# Antibody substitutions at the YfcL interface

The target is the YfcL protein from Alteromonadaceae: MTEQQFIAYIEEIEQHFHQTVAEGSEQELFVSSYLNGHFDLMVSRALNLGIYSTEALDKAVRESLQQAFDNKELEPDDQQQVIRLWQRLNP

The starting antibody Fv, numbered sequentially along each chain, is: VH: EVQLVESGGGLVKPGGSLRLSCAASGFTFSDYNMHWVRQTPEKRLEWVATINPTGGETYFPDSVKGRFTISRDNAKNSLYLQMNSLRAEDTAVYYCARQGGSDGEELYAVMIVWGQGTTVTVSS VL: DIVMTQTPLSLSVTPGQPASISCKSSQRVLEFFGETFLNWYLQKPGQSPQLLIYYVSKRASGVPDRFSGSGSGTDFTLKISRVEAEDVGVYYCMQHDESQITFGGGTKVEIK

A model of the two together, with the target as the first chain:
């Protein structure tokens, strides 16, 4: 896809993170903020490398999350909530 | 039939300036990251500049930062390298290169299409 | 800054014999979306560089299967199982990370 189309896709996802800051519970904010950090890092790398692919970004986000989960950064219940949130944002 | 054709090379004295052009054809130029890479007389390859599709983001190594500017005109399918304060070590063949593949697969972080090069000589 | 070191600097090969070129990086080469951003280019005499191998081991379109790439982390290898006359030129490894694009110093392959 074009760079402009890729940025529009990113902005849609960022809008959800913004809404959670304004409207979410403490748990929703925690889960959303955790995913947001991984997402933003993967977006920054994709843009710096000139990669405008939602498929590549999805794979990168999932791999970044899995590596963090393997390093035991989150409890299993929180891991599942993060994965479910990503699935909802990126069907 | 993807083609990149460089022009604007020549002989210039140290401290001088030169503007290189790259004419693109056979693909949608405005969709791609573009690069300049130079080859020294010793046959070393050195990256010198990158520009994103819109022209809003540019990247340079420290060796040319502040002296070189990369730009593009998407309406003219053209890429440019403005080189200022030239030094003897800037003597090279300058290539423009397109990121990605022409054979129906997207190849990220790969320079697949290269031009023929234009020679810049910086000498007294 | 990441430094890419190739060995040998030159290689003189009898036609039909194998060749092997080493590329070592000063830091781990970037891995993103499951691919390692280490590529190989061949510059034949009088020509521009051309893509040979991308993402460590994948052959570019039209590249014969006598070329193979391997490696991980900091150590990478290009192999030619049977060198032919058309394989003469200078071989370069390249890494692409978020900050820089860096080439190896090149390996000249000649027919003996």
């Amino acid at each position: 896809m074009t760079e402009q189309q890729f940025i529009a896709y990113i902005e849609e996802i960022e809008q959800h993170f913004h809404q959670t800051v304004a409207e979410g519970s403490e748990q929703e904010l925690f889960v959303s903020s955790y995913l947001n950090g991984h997402f933003d890092l993967m977006v920054s790398r994709a843009l710096n490398l000139g990669i405008y692919s939602t498929e590549a970004l999805d794979k990168a986000v999932r791999e970044s999350l899995q590596q963090a989960f393997d390093n035991k950064e989150l409890e299993p219940d929180d891991q599942q909530q993060v994965i479910r949130l990503w699935q909802r944002l990126n069907p | 039939e993807v083609q990149l054709v460089e022009s604007g090379g020549g002989l210039v004295k140290p401290g001088g300036s030169l503007r290189l052009s790259c004419a693109a054809s056979g693909f949608t130029f405005s969709d791609y990251n573009m690069h300049w890479v130079r080859q020294t007389p010793e046959k070393r390859l050195e990256w010198v500049a990158t520009i994103n599709p819109t022209g809003g983001e540019t990247y340079f190594p420290d060796s040319v930062k502040g002296r070189f500017t990369i730009s593009r005109d998407n309406a003219k399918n053209s890429l440019y390298l403005q080189m200022n304060s030239l030094r003897a070590e800037d003597t090279a063949v300058y290539y423009c290169a397109r990121q990605g593949g022409s054979d129906g697969e997207e190849l990220y972080a790969v320079m697949i299409v290269w031009g023929q090069g234009t020679t810049v000589t910086v000498s007294s | 800054d990441i430094v890419m070191t190739q060995t040998p600097l030159s290689l003189s090969v009898t036609p039909g014999q194998p060749a092997s070129i080493s590329c070592k990086s000063s830091q781990r080469v970037l891995e993103f979306f499951g691919e390692t951003f280490l590529n190989w280019y061949l510059q034949k005499p009088g020509q521009s560089p051309q893509l040979l191998i991308y993402y460590v081991s994948k052959r570019a379109s039209g590249v014969p299967d006598r070329f193979s790439g391997s490696g991980s982390g900091t150590d990478f290898t290009l192999k030619i199982s049977r060198v032919e006359a058309e394989d003469v030129g200078v071989y370069y490894c390249m890494q692409h990370d978020e900050s820089q694009i860096t080439f190896g110093g090149g390996t000249k392959v000649e027919i003996k």

All structures and binding effects here are predicted by computation, not measured.

1. What does VH T54S do in CDR-H2? Predicted binding is about the same, so the starting design remains the parent. Thr54 only grazes target Glu3 and Gln4, whereas Ser54 hydrogen-bonds to Glu3 through its backbone. VH Gln99 loses its bond to the backbone of target Gly50, which may offset that gain.

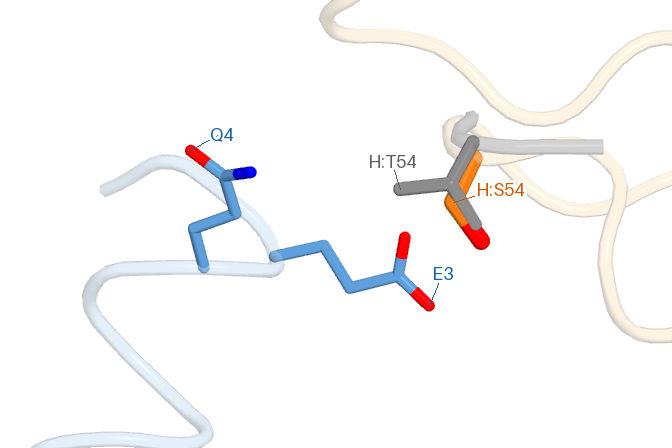
VH T54S near target Glu3 and Gln4, with the old side chain gray, the new one orange and target residues blue. These views use one predicted model apiece and draw its polar contacts as dashes; some don't hold up in repeat predictions, and the text doesn't count them.

2. How does VH Y108L fare in CDR-H3? Computed binding goes up, and this mutant becomes the parent. Tyr108 rests against target Ile51 and Ser53; leucine keeps only Ile51. VH Ala109 now also meets Ile51, and VH Ser102 forms a backbone-to-backbone hydrogen bond with target Met1. The smaller hydrophobic side chain may let the loop settle closer.

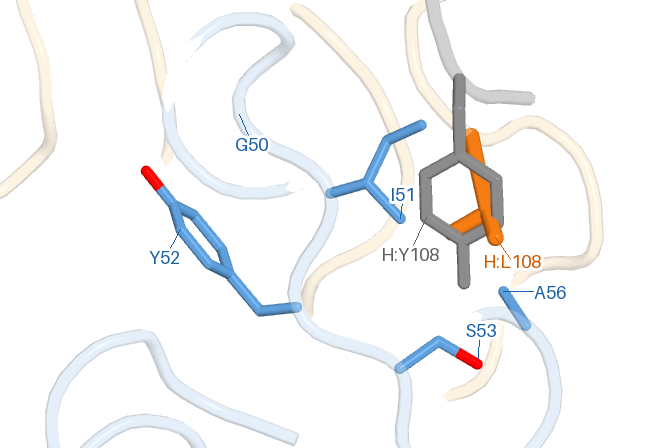
VH Y108L with target Gly50, Ile51, Tyr52, Ser53 and Ala56.

3. What follows from VL F37R in CDR-L1? The mutant is far less likely to bind, by the model. Phe37 lies against target Leu49 and Ile51, a hydrophobic pair that probably accommodates a charge poorly. The mutant cannot be placed reliably on the target, so its contacts are unknown.

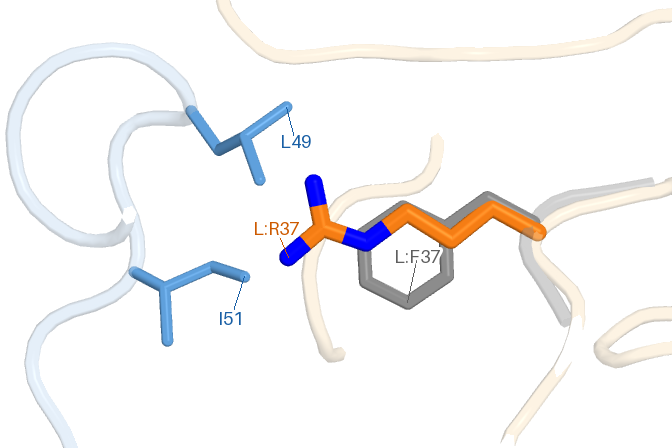
VL F37R laid onto the parent's pose, beside target Leu49 and Ile51.

4. Does VH N52S in CDR-H2 make a difference? Computed binding holds about level, and the parent stays. Asn52 hydrogen-bonds to target Glu3, while the shorter serine scarcely reaches it. VH Thr54 gains hydrogen bonds to Glu3 and may compensate.

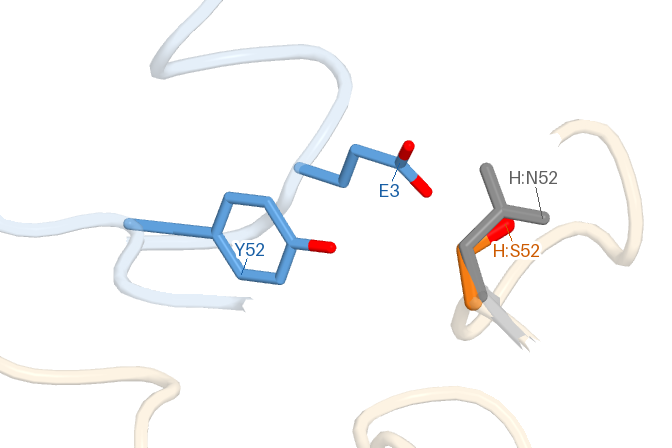
VH N52S with target Glu3 and Tyr52.

5. What happens with VL G34E + VL F37Y? Predicted binding is much weaker, and no dependable pose emerges. In the parent, the Gly34 backbone bonds to target Glu63, and Phe37 covers target Leu49 and Ile51. Glutamate might repel Glu63, and tyrosine's hydroxyl might suit the nonpolar patch poorly, but the effects cannot be separated.

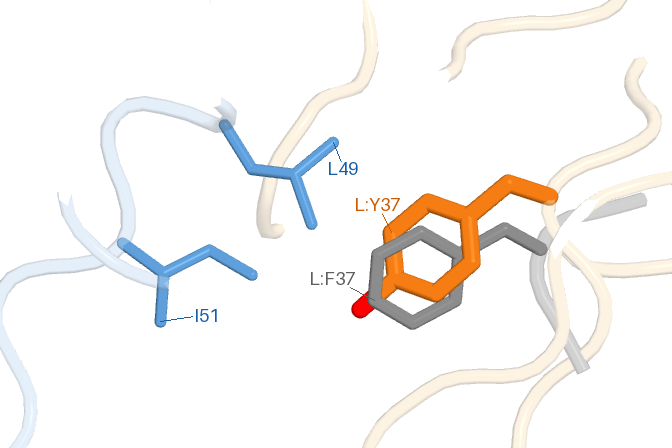
VL F37Y with target Leu49 and Ile51.

6. How does VL L30V + VL F33V compare with the parent? Computed binding goes down sharply. Leu30 touches target Leu49, but Val30 has no lasting contact. At position 33, valine keeps target Ala56 and Ala60 while trading Ile51 for Lys59. Both CDR-L1 side chains remain hydrophobic, so lost reach is a plausible cause.

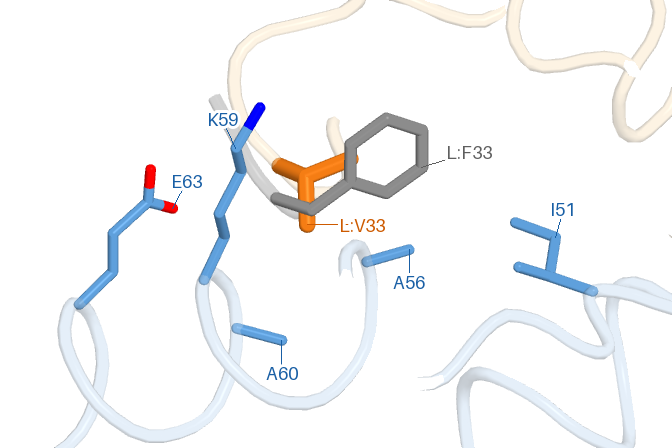
VL F33V with target Ile51, Ala56, Lys59, Ala60 and Glu63.

7. And VH N52H + VL F33V? Predicted binding is weaker. His52 retains the bond to target Glu3 and adds one to the backbone of target Leu47, while Val33 again loses target Ile51. Bonds from VH Gln99, VH Ser102 and VL Gly34 disappear as others form from VH Thr54 and Tyr59. New polar contacts apparently fail to cover the losses, though neither substitution is tested alone.

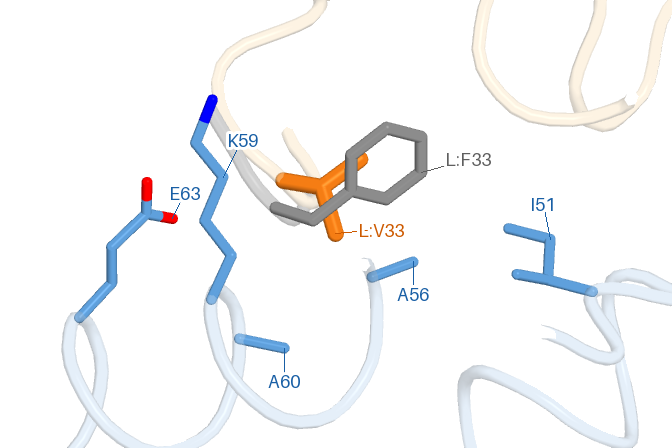
VL F33V among target Ile51, Ala56, Lys59, Ala60 and Glu63.

8. What does VH T54S + VH E57T do? The mutant is more likely to bind, by the model, and becomes the parent. Ser54 turns a marginal contact with target Glu3 into a backbone hydrogen bond; position 57 has no steady contact before or after. VH Tyr59 and VL Glu98 gain bonds to target Asn48, while VH Ser102 loses its bond to target Met1. T54S alone is neutral in the starting design, so E57T or the combination may matter.

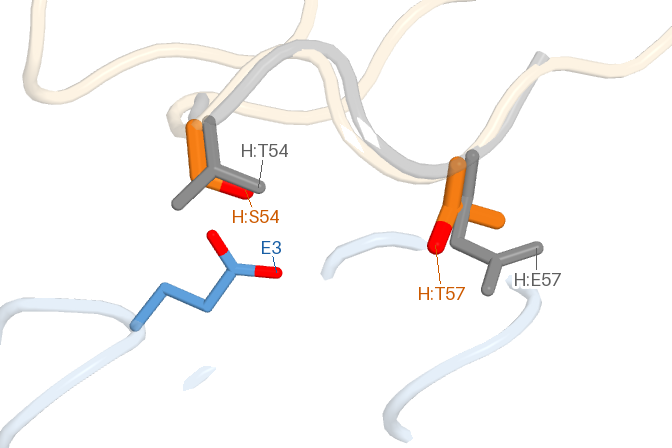
VH T54S + VH E57T with target Glu3.

9. What comes of VH L107P in CDR-H3? Predicted binding is stronger, and the substitution is carried forward. Neither leucine nor proline holds a contact with the target. Nearby, however, VH Ser102 regains its backbone bond to target Met1, lies against target Tyr52 and bonds to that residue's backbone. Proline restricts backbone motion and may favor a loop shape that positions Ser102.

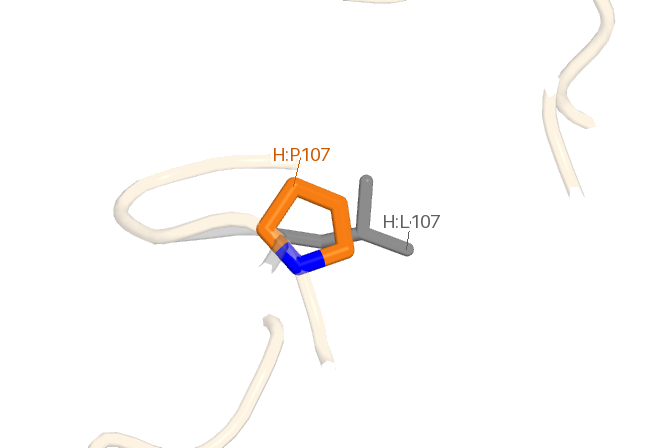
VH L107P, with no target residue close enough to draw.

10. How does VH N52M + VL H96R fare? Computed binding barely moves, so the parent is kept. Met52 gives up the hydrogen bond to target Glu3 for glancing contacts, and Arg96 in CDR-L3 meets target Leu49 as histidine does. Together with N52S, this suggests that the bond from VH position 52 is dispensable.

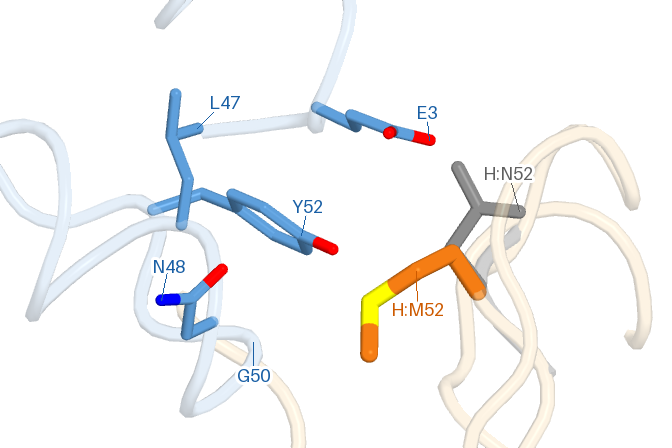
VH N52M with target Glu3, Leu47, Asn48, Gly50 and Tyr52.

11. What is the effect of VH S102M + VL F32V? Predicted binding is far weaker. Phe32 nestles among target Met42, Arg45, Ala46, Leu49, Ile51 and Ala60, a surface that valine only skims. Met102 loses serine's hydrogen bonds to target Met1 and Tyr52. Either loss could account for the decline.

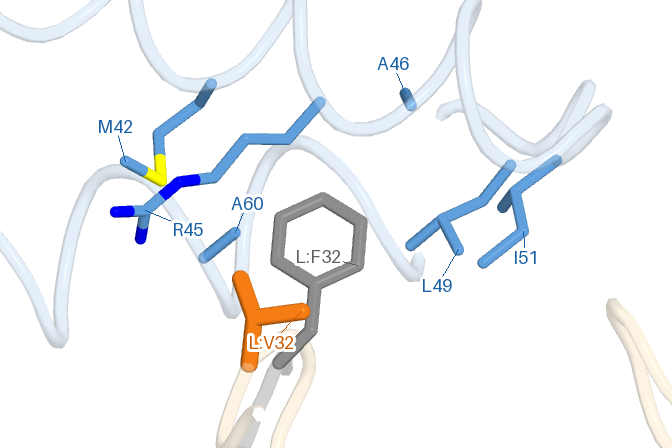
VL F32V with target Met42, Arg45, Ala46, Leu49, Ile51 and Ala60.

12. What about VH Y59N + VL F32I? Computed binding goes down. Asn59 lacks tyrosine's bond to target Asn48, and of the phenylalanine's partners, Ile32 retains only target Arg45. VL Phe37 also slips off target Leu49. A branched side chain seems a poor replacement for the broad ring, although Y59N may share responsibility.

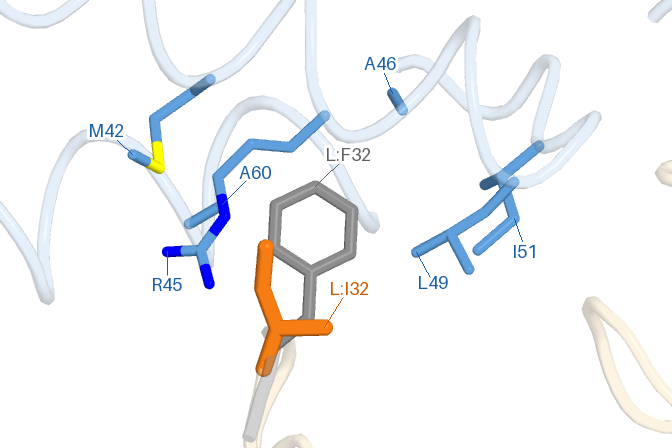
VL F32I with target Met42, Arg45, Ala46, Leu49, Ile51 and Ala60.

13. Does VH P53N in CDR-H2 make a difference? By the model, this mutant is much less likely to bind. Pro53 sits against target Glu3 and Tyr52; asparagine keeps only Glu3, and VH Ser54 loses its backbone bond to that glutamate. Proline probably supplies both a nonpolar face for the tyrosine and a suitable loop shape.

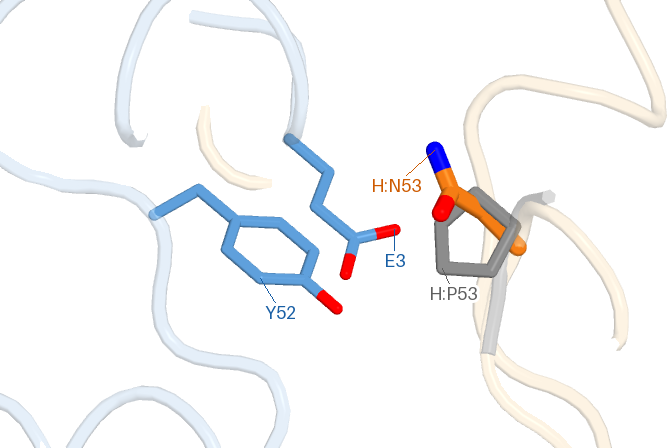
VH P53N with target Glu3 and Tyr52.

14. How does VH S102I + VL F37Y compare? Predicted binding is weaker. Ile102 merely brushes target Met1 and Tyr52, where serine makes hydrogen bonds. Tyr37 holds target Ile51 but loses Leu49. The pair removes a hydroxyl from a polar site and adds one at a nonpolar site, and both changes may contribute.

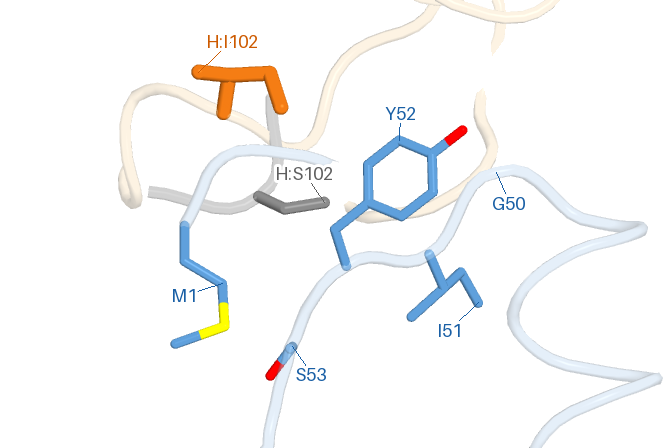
VH S102I with target Met1, Gly50, Ile51, Tyr52 and Ser53.

15. What does VL E98D do in CDR-L3? Computed binding is essentially unchanged, and the parent stays. The shorter aspartate preserves the salt bridge to target Arg45 but gives up glutamate's packing and its hydrogen bond to target Asn48. Those extra contacts appear to add little.

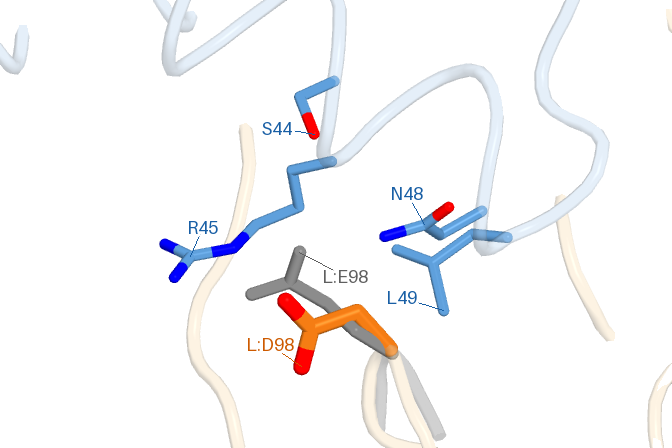
VL E98D with target Ser44, Arg45, Asn48 and Leu49.

16. What happens with VH S102R + VL F37R? Computed binding goes down steeply. Neither arginine keeps a stable contact, so serine's bonds to target Met1 and Tyr52 vanish along with phenylalanine's hold on target Leu49 and Ile51. F37R alone causes a large predicted loss in an earlier parent and may suffice here.

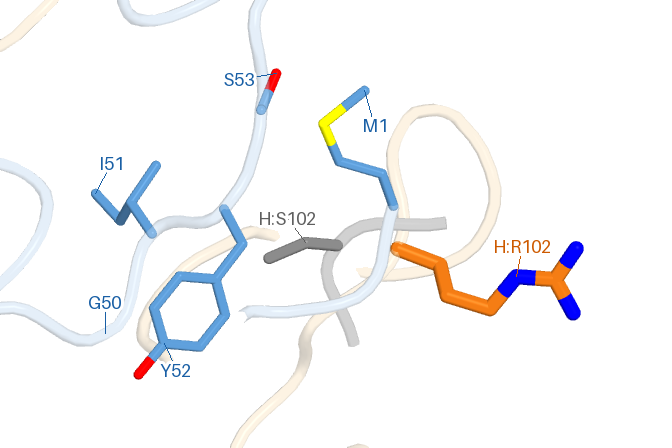
VH S102R with target Met1, Gly50, Ile51, Tyr52 and Ser53.

17. How does VL H96R fare alone? Predicted binding is about the same, and the substitution is not kept. Arginine, like histidine, rests on target Leu49, perhaps through the nonpolar part of its side chain. VL Glu98 loses its bond to target Asn48 at no evident cost.

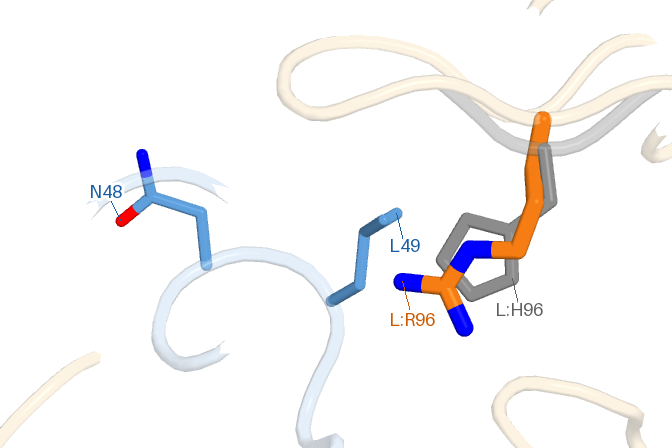
VL H96R with target Asn48 and Leu49.

The best design carries VH T54S + E57T + L107P + Y108L, and its predicted binding is far stronger than the starting design's, with a confidently modelled interface. Its sequence is: VH: EVQLVESGGGLVKPGGSLRLSCAASGFTFSDYNMHWVRQTPEKRLEWVATINPSGGTTYFPDSVKGRFTISRDNAKNSLYLQMNSLRAEDTAVYYCARQGGSDGEEPLAVMIVWGQGTTVTVSS VL: DIVMTQTPLSLSVTPGQPASISCKSSQRVLEFFGETFLNWYLQKPGQSPQLLIYYVSKRASGVPDRFSGSGSGTDFTLKISRVEAEDVGVYYCMQHDESQITFGGGTKVEIK

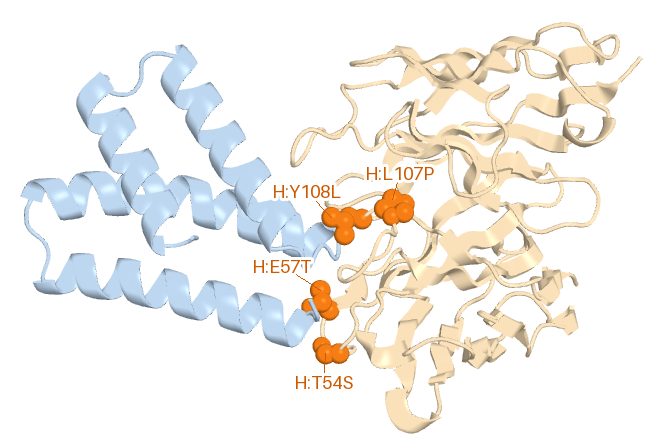
The final complex, with the target pale blue, the binder pale orange and side chains that differ from the start as orange spheres.

The predictions favor large hydrophobic side chains around target Leu49 and Ile51, supplied by VL Leu30, Phe32, Phe33 and Phe37. Only Phe37 is tested alone; the case for the others rests on paired substitutions. In VH, they favor Pro53 against target Glu3 and Tyr52, leucine over tyrosine at 108, proline at 107, and Ser54 together with Thr57. A small polar residue at VH 102 also appears suited to the backbone of target Met1 and Tyr52, again judging from pairs.

There is more freedom at VH 52, at VL 96, and between the two acidic residues at VL 98, opposite target Arg45. By the model, the changes to avoid are shrinking the CDR-L1 hydrophobic side chains, placing arginine or probably tyrosine at VL 37, exchanging VH Pro53 for asparagine and, less certainly, adding bulk at VH 102.